User: What is the target, and where is its site?

Model: It is a STAS domain-containing protein from a Vulcanimicrobiota bacterium, possibly just one domain of it. The site is mostly helical, with hydrophobic side chains set among several arginines.

User: The starting binder is an 83-residue minibinder.

Target sequence: MKTKTTKVQIFASDLLDIERDEARIDAIVDRHTERVVVDIAELSILDVGRMRSLVALLRRSRAHGIEFSVRTSHDEVRRQLALTGLDRILEIDGDSAA

Starting binder: MKRLEDFTVDEWIRAFVEFYKKNNGPPPSPEVVRKLRQALKAIFNGDDLDELDDFNDEEMDALFDFLYFILQYDPALRRILRQ

A model of the two together, with the target as the first chain:
């Protein structure tokens, strides 16, 4: 029986230095979390540090069976994700009309 | 203009290992190289990167150094990354 649905939303600034902070990752991806959404729509370019944080959150979410998606808006960010192959393992939420 | 697929997985790995030696001293361990090769093959094929679940911290560091190395070969991205 469901007791409570929890969606956690993370923004671009929240991704800095998070990949090495297990306590922050544990707080985001806890036993009550059903979905994690990372909103990086404000970014026109995705730096490698944020890429590392995205993958760290993805790995933790997958380990707990938690839904994980990334929201983008800039074509260059989507191009970077495609070039690195991360778009194959990340669910990318954009404008549905896009 | 060079693209990721202009070179084989082995050519990319060889270039990265030489770059790594030049900047860090000892070469990456055979285990690190093997996992990087697996990840790069998955990227080239558009496959899921399920193997990432087994990477340790050293292997993850090497992977992102490698992804950064790859990204620098795209002139459009290099121009943007310099901002």
């Amino acid at each position: 029986m469901k007791t409570k649905t929890t969606k956690v939303q993370i923004f671009a600034s929240d991704l800095l230095d998070i990949e090495r902070d297990e306590a922050r990752i544990d707080a985001i991806v806890d036993r009550h979390t059903e979905r994690v959404v990372v909103d990086i729509a404000e970014l026109s370019i995705l730096d490698v540090g944020r890429m590392r944080s995205l993958v760290a959150l993805l790995r933790r979410s997958r380990a707990h069976g938690i839904e994980f998606s990334v929201r983008t808006s800039h074509d260059e960010v989507r191009r970077q994700l495609a070039l690195t192959g991360l778009d194959r393992i990340l669910e990318i939420d954009g404008d549905s009309a896009a | 203009m060079k693209r990721l697929e202009d070179f084989t997985v082995d050519e990319w790995i060889r270039a990265f290992v030489e770059f790594y030696k030049k900047n860090n001293g000892p070469p990456p361990s055979p285990e690190v190289v093997r996992k990087l090769r697996q990840a790069l093959k998955a990227i080239f094929n558009g496959d899921d990167l399920d193997e990432l679940d087994d990477f340790n911290d050293e292997e993850m560091d090497a992977l992102f150094d490698f992804l950064y190395f790859i990204l620098q070969y795209d002139p459009a991205l290099r121009r943007i990354l310099r901002q």

How are edits to it judged?

Model: Each round compares an edited binder with the template, the best design so far. All structures and binding outcomes here are computed, not measured.

User: L40→Q changes a helix 2 leucine with no steady target contact. How does the variant bind compared with the starting design?

Model: It is predicted to bind much more tightly and becomes the template. Q40 hydrogen-bonds to the backbone of target T84, while binder I43 gains packing on target L86 and binder F44 on target G85. The amide offers a bond leucine cannot make, probably anchoring helix 2.

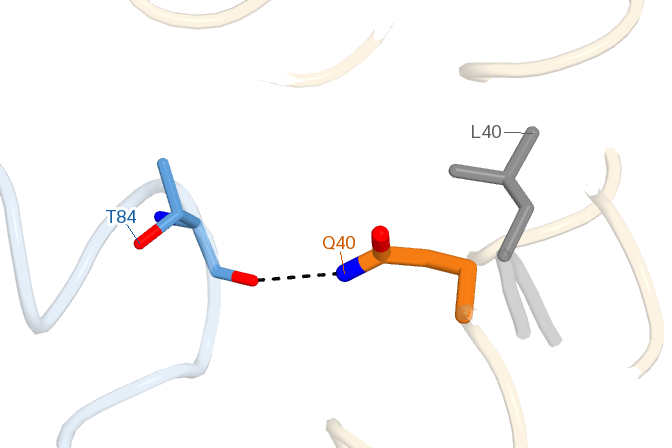
L40→Q beside target T84, with the old side chain gray, the new one orange and target residues blue. Only one of the repeated predictions is pictured each time, with dashes for its possible hydrogen bonds; a bond that most other predictions lack is treated as absent in the text.

User: Loop residue G46 only grazes target R88 and I89. Does G46→E make the association less stable?

Model: Yes, far less stable in the prediction. E46 finds no steady partner, and the bond from Q40 to target T84 disappears, as does the salt bridge from binder D48 to target R62. The loop may need glycine's small size or backbone freedom.

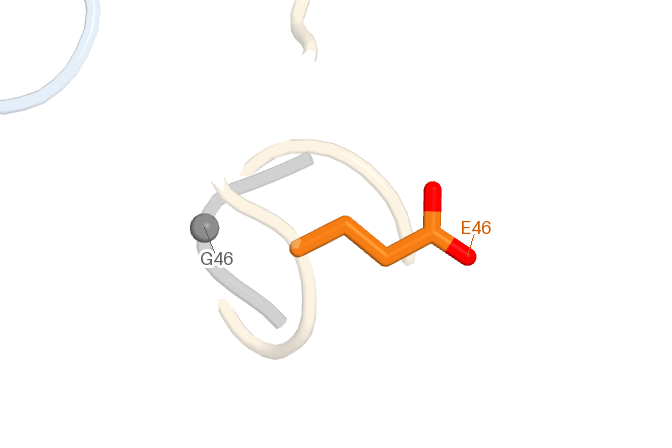
G46→E, with the old binder laid onto the new pose and no target residue near enough to draw.

User: L4, in the N-terminal loop, rests against target L83. Is L4→Y a gain or a loss?

Model: A predicted loss. Y4 holds no steady contact with the target. The bulky ring may be awkward here, though the contacts leave the cause uncertain.

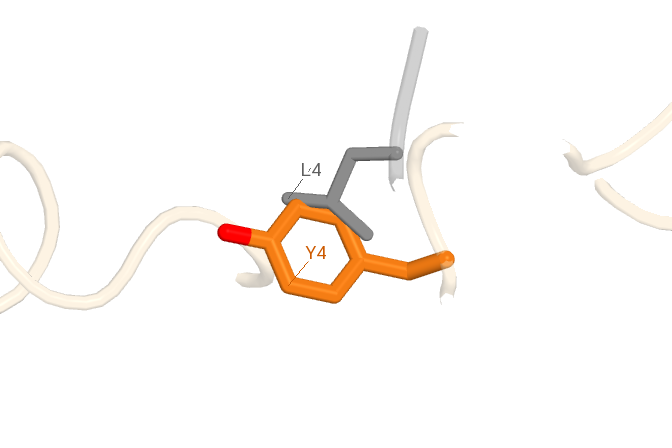
L4→Y, with the old binder overlaid on the new pose and no target residue within drawing range.

User: F64 in helix 4 lies against target V48, M51, R52 and V55. How does the F64→H variant compare?

Model: It is predicted to bind far more weakly. No reliable bound arrangement emerges, so its contacts are unknown. Histidine is smaller and more polar, and presumably suits this largely hydrophobic patch poorly.

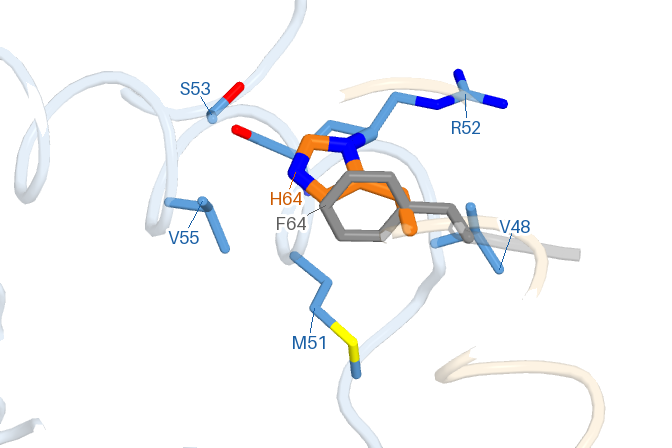
F64→H with target V48, M51, R52, S53 and V55.

User: Does F64→V, at that same patch, destabilize the complex?

Model: Yes, the modelled complex is less stable. V64 still touches target M51, R52 and V55 but misses V48. Valine keeps the hydrophobic character, yet seems too short to cover the surface the phenyl ring does.

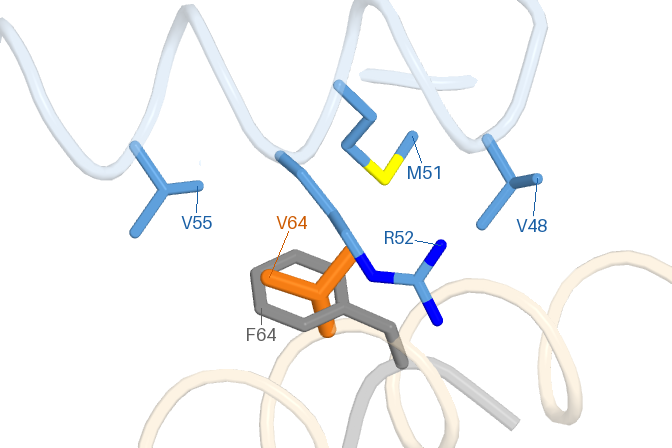
F64→V with target V48, M51, R52 and V55.

User: F44 in helix 2 packs against target T84 and G85, with a backbone hydrogen bond to target R88. Does F44→S help or hurt?

Model: It is expected to hurt. S44 merely brushes target R88, and binder I70 loses target L83. Serine has the same backbone atoms, so the ring's packing probably holds them in position for the hydrogen bond.

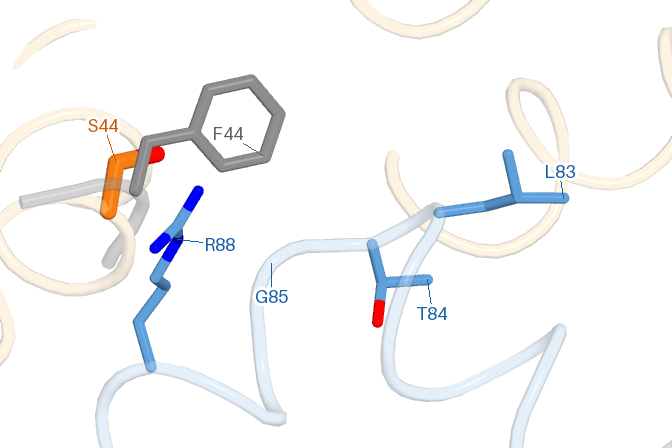
F44→S with target L83, T84, G85 and R88.

User: L4→D replaces the leucine resting on target L83 with an acid. How does that variant bind?

Model: About as well as the template, by prediction, so the template stays. D4 has no steady target contact. The leucine's packing therefore looks dispensable, and its loss alone cannot explain the tyrosine result.

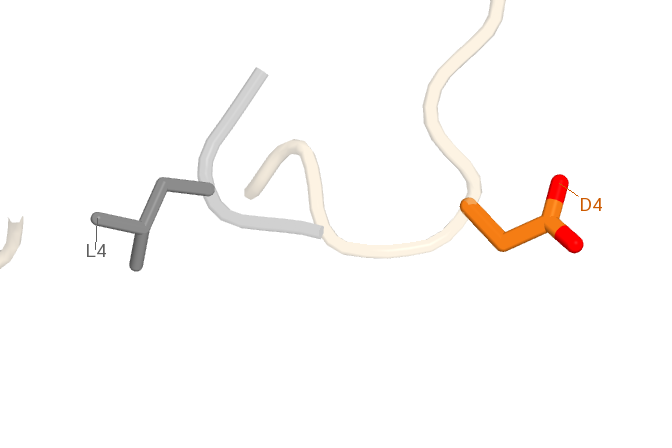
L4→D, with the old binder superposed on the new pose and no target residue close enough to show.

User: P75 in helix 4 makes no lasting target contact. Does P75→R make the association less stable?

Model: No, the computed association is more stable, and the template now carries L40→Q + P75→R. R75 packs on target I45, binder R78 gains a salt bridge to target E76, and binder L71 trades target L83 for M51. Arginine's long chain supplies reach, and removing proline may also let the helix settle differently.

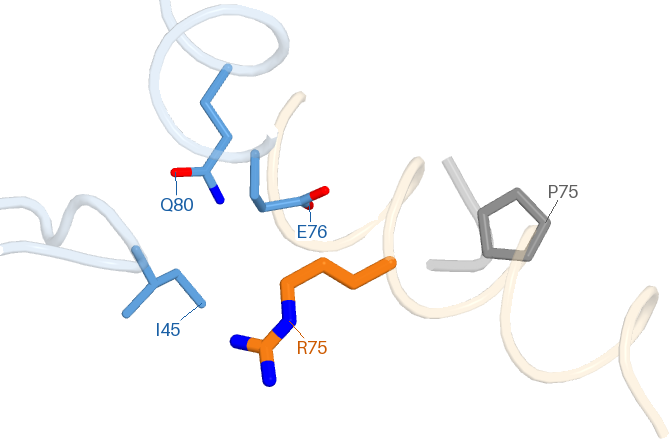
P75→R with target I45, E76 and Q80.

User: L52 in helix 3 leans on target R59. Is L52→E a gain or a loss?

Model: A large predicted loss. Despite its opposite charge, E52 makes no steady contact with that arginine, and binder D53 loses its salt bridge to it. Leucine's fit against the arginine's hydrocarbon stem seems to matter more than added charge.

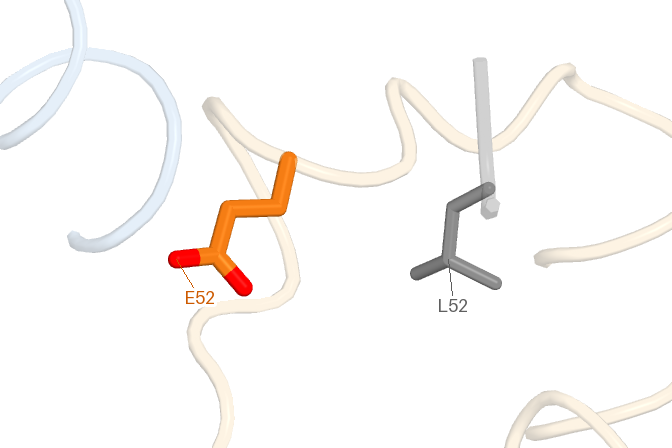
L52→E, with the old binder laid onto the new pose and no target residue in drawing range.

User: Y68 in helix 4 covers target V48 and M51. How does Y68→L compare with the template?

Model: Its predicted binding is weaker. L68 keeps V48 but loses M51, and the salt bridges from binder E5 to target R79 and binder D48 to target R62 go too. The broader ring probably spans this surface better.

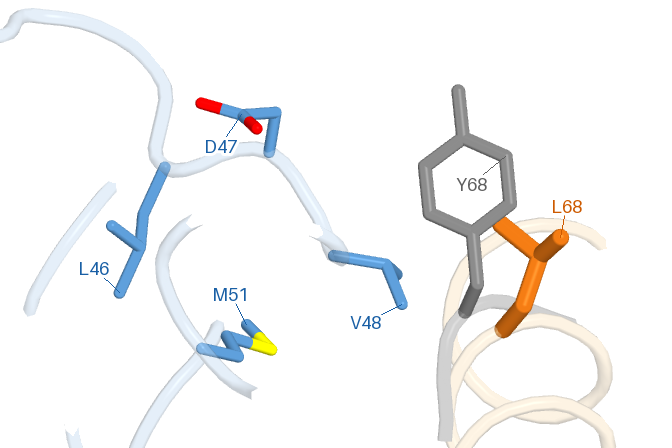
Y68→L with target L46, D47, V48 and M51.

User: In the current template, F64 contacts target M51, R52 and V55. Does F64→D lower stability?

Model: Yes, sharply, according to the model. D64 only skims R52 and forms no salt bridge. A short, charged side chain is likely a poor match for methionine and valine, even with an arginine alongside.

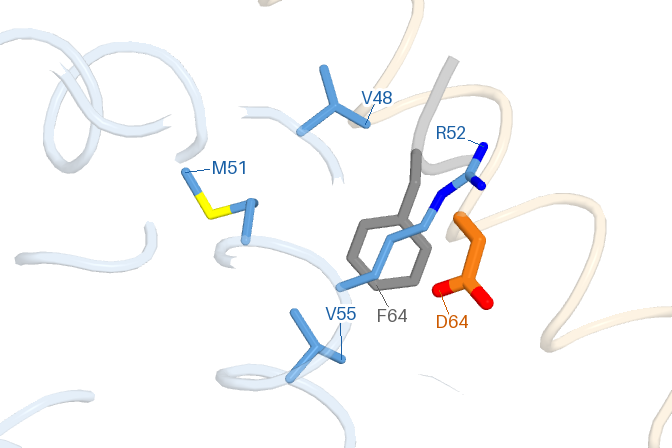
F64→D with target V48, M51, R52 and V55.

User: L52→I swaps the leucine lying on target R59 for its isomer. Gain or loss?

Model: A large loss in the prediction. I52 hydrogen-bonds to R59 through its backbone in place of the packing, and binder D53 likewise trades its salt bridge for a backbone bond. Isoleucine branches closer to the main chain, suggesting that shape matters here as well as hydrophobicity.

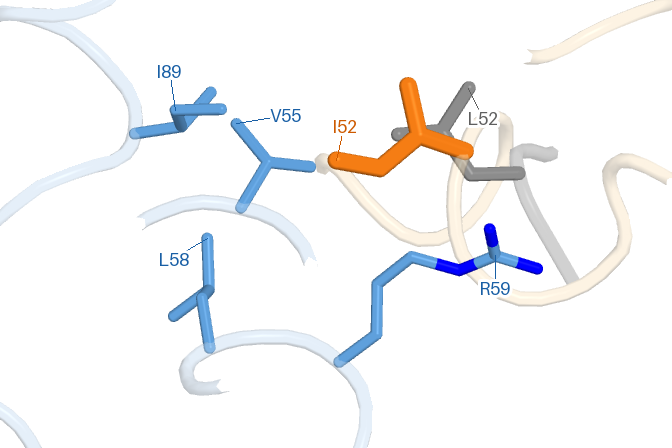
L52→I, with the old binder overlaid on the new pose, beside target V55, L58, R59 and I89.

User: G46→D puts a short acid where glycine grazes target R88 and I89. How does it bind?

Model: Far more weakly, the prediction says. D46 does form a salt bridge with R88, but binder D48 loses target R62, binder L52 loses target R59, and binder L67 loses target M51. The new pair apparently comes at the cost of the wider fit.

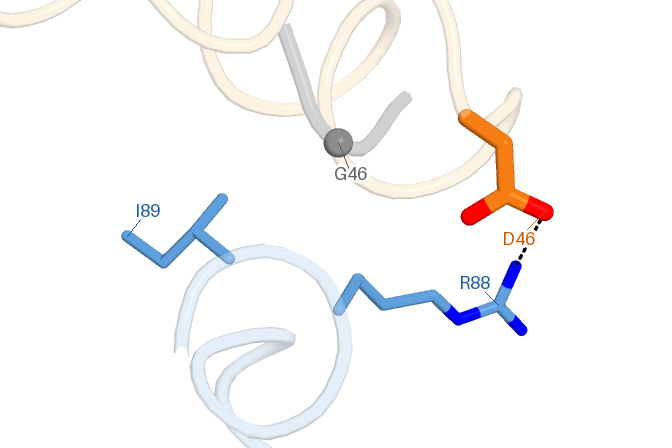
G46→D with target R88 and I89.

User: D74 in helix 4 forms a salt bridge with target R79, packs on target L83 and sits near the like-charged target E76. Does D74→N destabilize the complex?

Model: Yes, the modelled complex is much less stable. N74 retains only the L83 packing. Since asparagine is nearly the same size, the charge pairing with R79 probably outweighs any repulsion from E76.

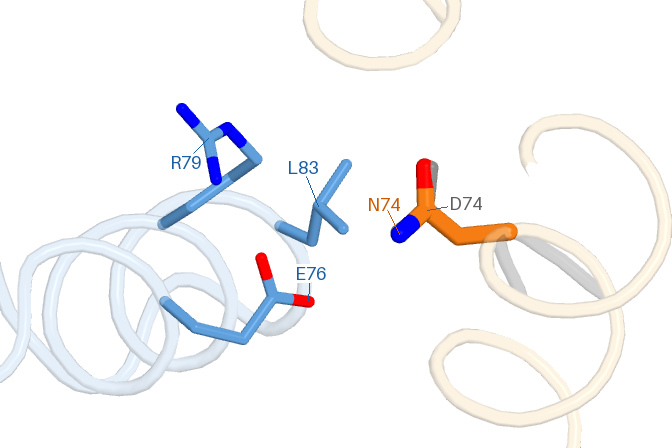
D74→N with target E76, R79 and L83.

User: Is G46→W, a large ring in place of that light touch on target R88 and I89, a gain or a loss?

Model: A heavy predicted loss. W46 packs on both, but the hydrogen bonds from binder Q40 to target T84 and binder F44 to target R88 vanish. Both acids and tryptophan fare badly, which suggests this loop accommodates side chains poorly.

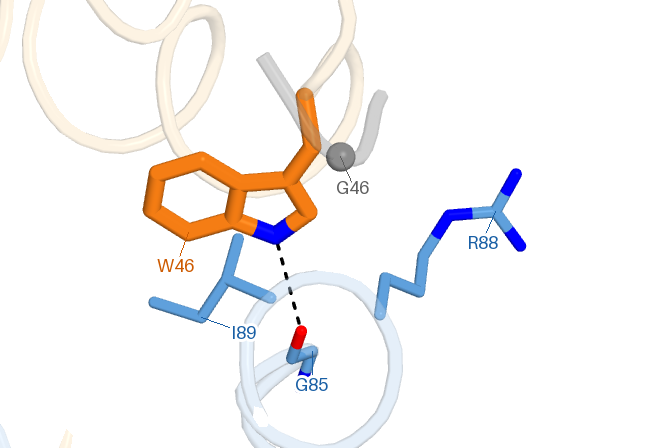
G46→W with target G85, R88 and I89.

User: D61 in helix 4 makes a salt bridge with target R52. How does the D61→E variant compare?

Model: It is computed to bind more weakly. E61 keeps the bridge, so that contact does not explain the result. Binder I43 loses target L86 and binder L52 loses target R59, hinting that the longer side chain shifts the pose.

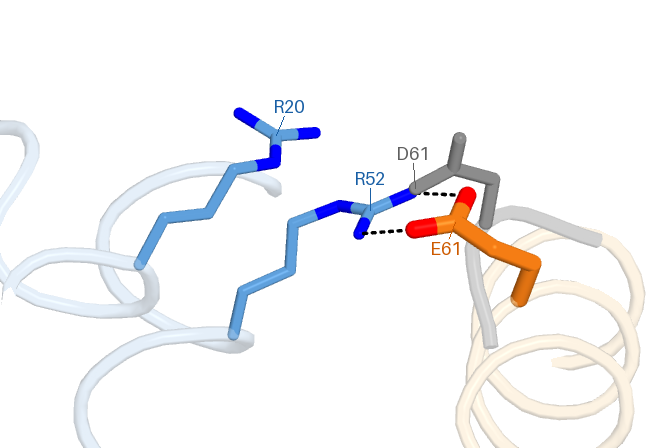
D61→E with target R20 and R52.

User: R78 in helix 4 pairs with target E76 and lies against target R79 despite their shared charge. Does R78→A make the association less stable?

Model: Yes, much less stable by prediction. A78 has no steady target contact, and binder E5 loses its bridge to target R79. The arginine likely supports a network of alternating charges that alanine cannot join.

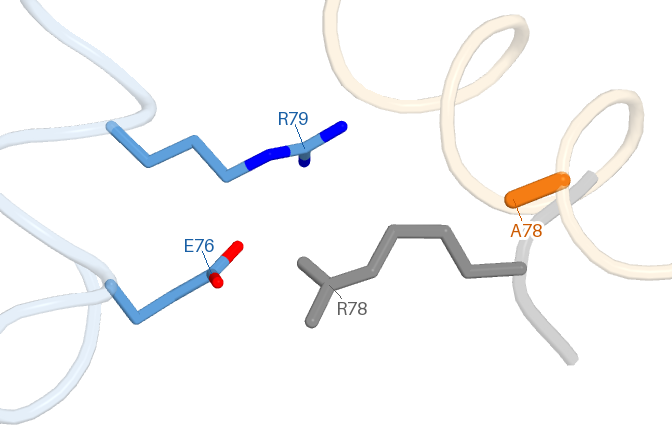
R78→A with target E76 and R79.

User: D74→Q puts a longer amide in place of the aspartate touching target R79 and L83, near E76. Does it help or hurt?

Model: It is predicted to hurt greatly. Q74 hardly reaches R79 or L83. Binder E5 loses target R79, binder R78 loses target E76, and binder R75 leaves target I45. As with asparagine, the missing negative charge is the likely cause.

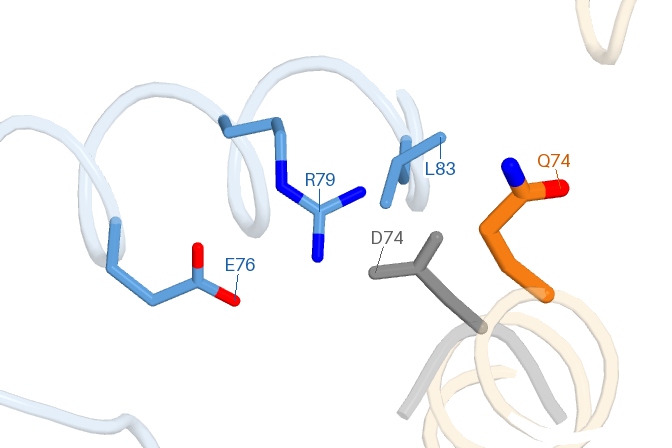
D74→Q with target E76, R79 and L83.

User: Which design is best overall?

Model: The one carrying L40→Q + P75→R. It is predicted to bind far better than the starting design, with a confidently modelled interface.

Final binder: MKRLEDFTVDEWIRAFVEFYKKNNGPPPSPEVVRKLRQAQKAIFNGDDLDELDDFNDEEMDALFDFLYFILQYDRALRRILRQ

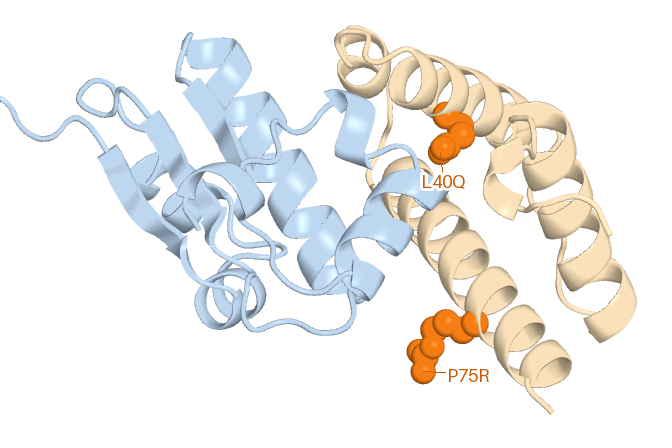
The whole final complex, with the target pale blue, the binder pale orange and the side chains that differ from the start as orange spheres.

User: What does this target want from a binder?

Model: The predictions favor large aromatic side chains at binder positions 64 and 68, over the target's V48, M51, R52 and V55, and phenylalanine at 44 against target T84 and G85. They favor glutamine at 40 to bond with the target's T84 backbone, leucine at 52 against target R59, and glycine at 46.

Among charged residues, they favor aspartate at binder 74 for target R79, arginine at 78 for target E76, and aspartate over glutamate at 61 for target R52. Arginine at 75, reaching target I45, does better than proline. Binder position 4 accepts leucine or aspartate, but does worse with tyrosine.

They argue against shrinking the aromatic residues, neutralizing 74 or 78, and adding a side chain at 46. They also discourage adding acids just because the site is rich in arginine: at binder 46, 52 and 64, acids bring large predicted losses, even when a new salt bridge forms.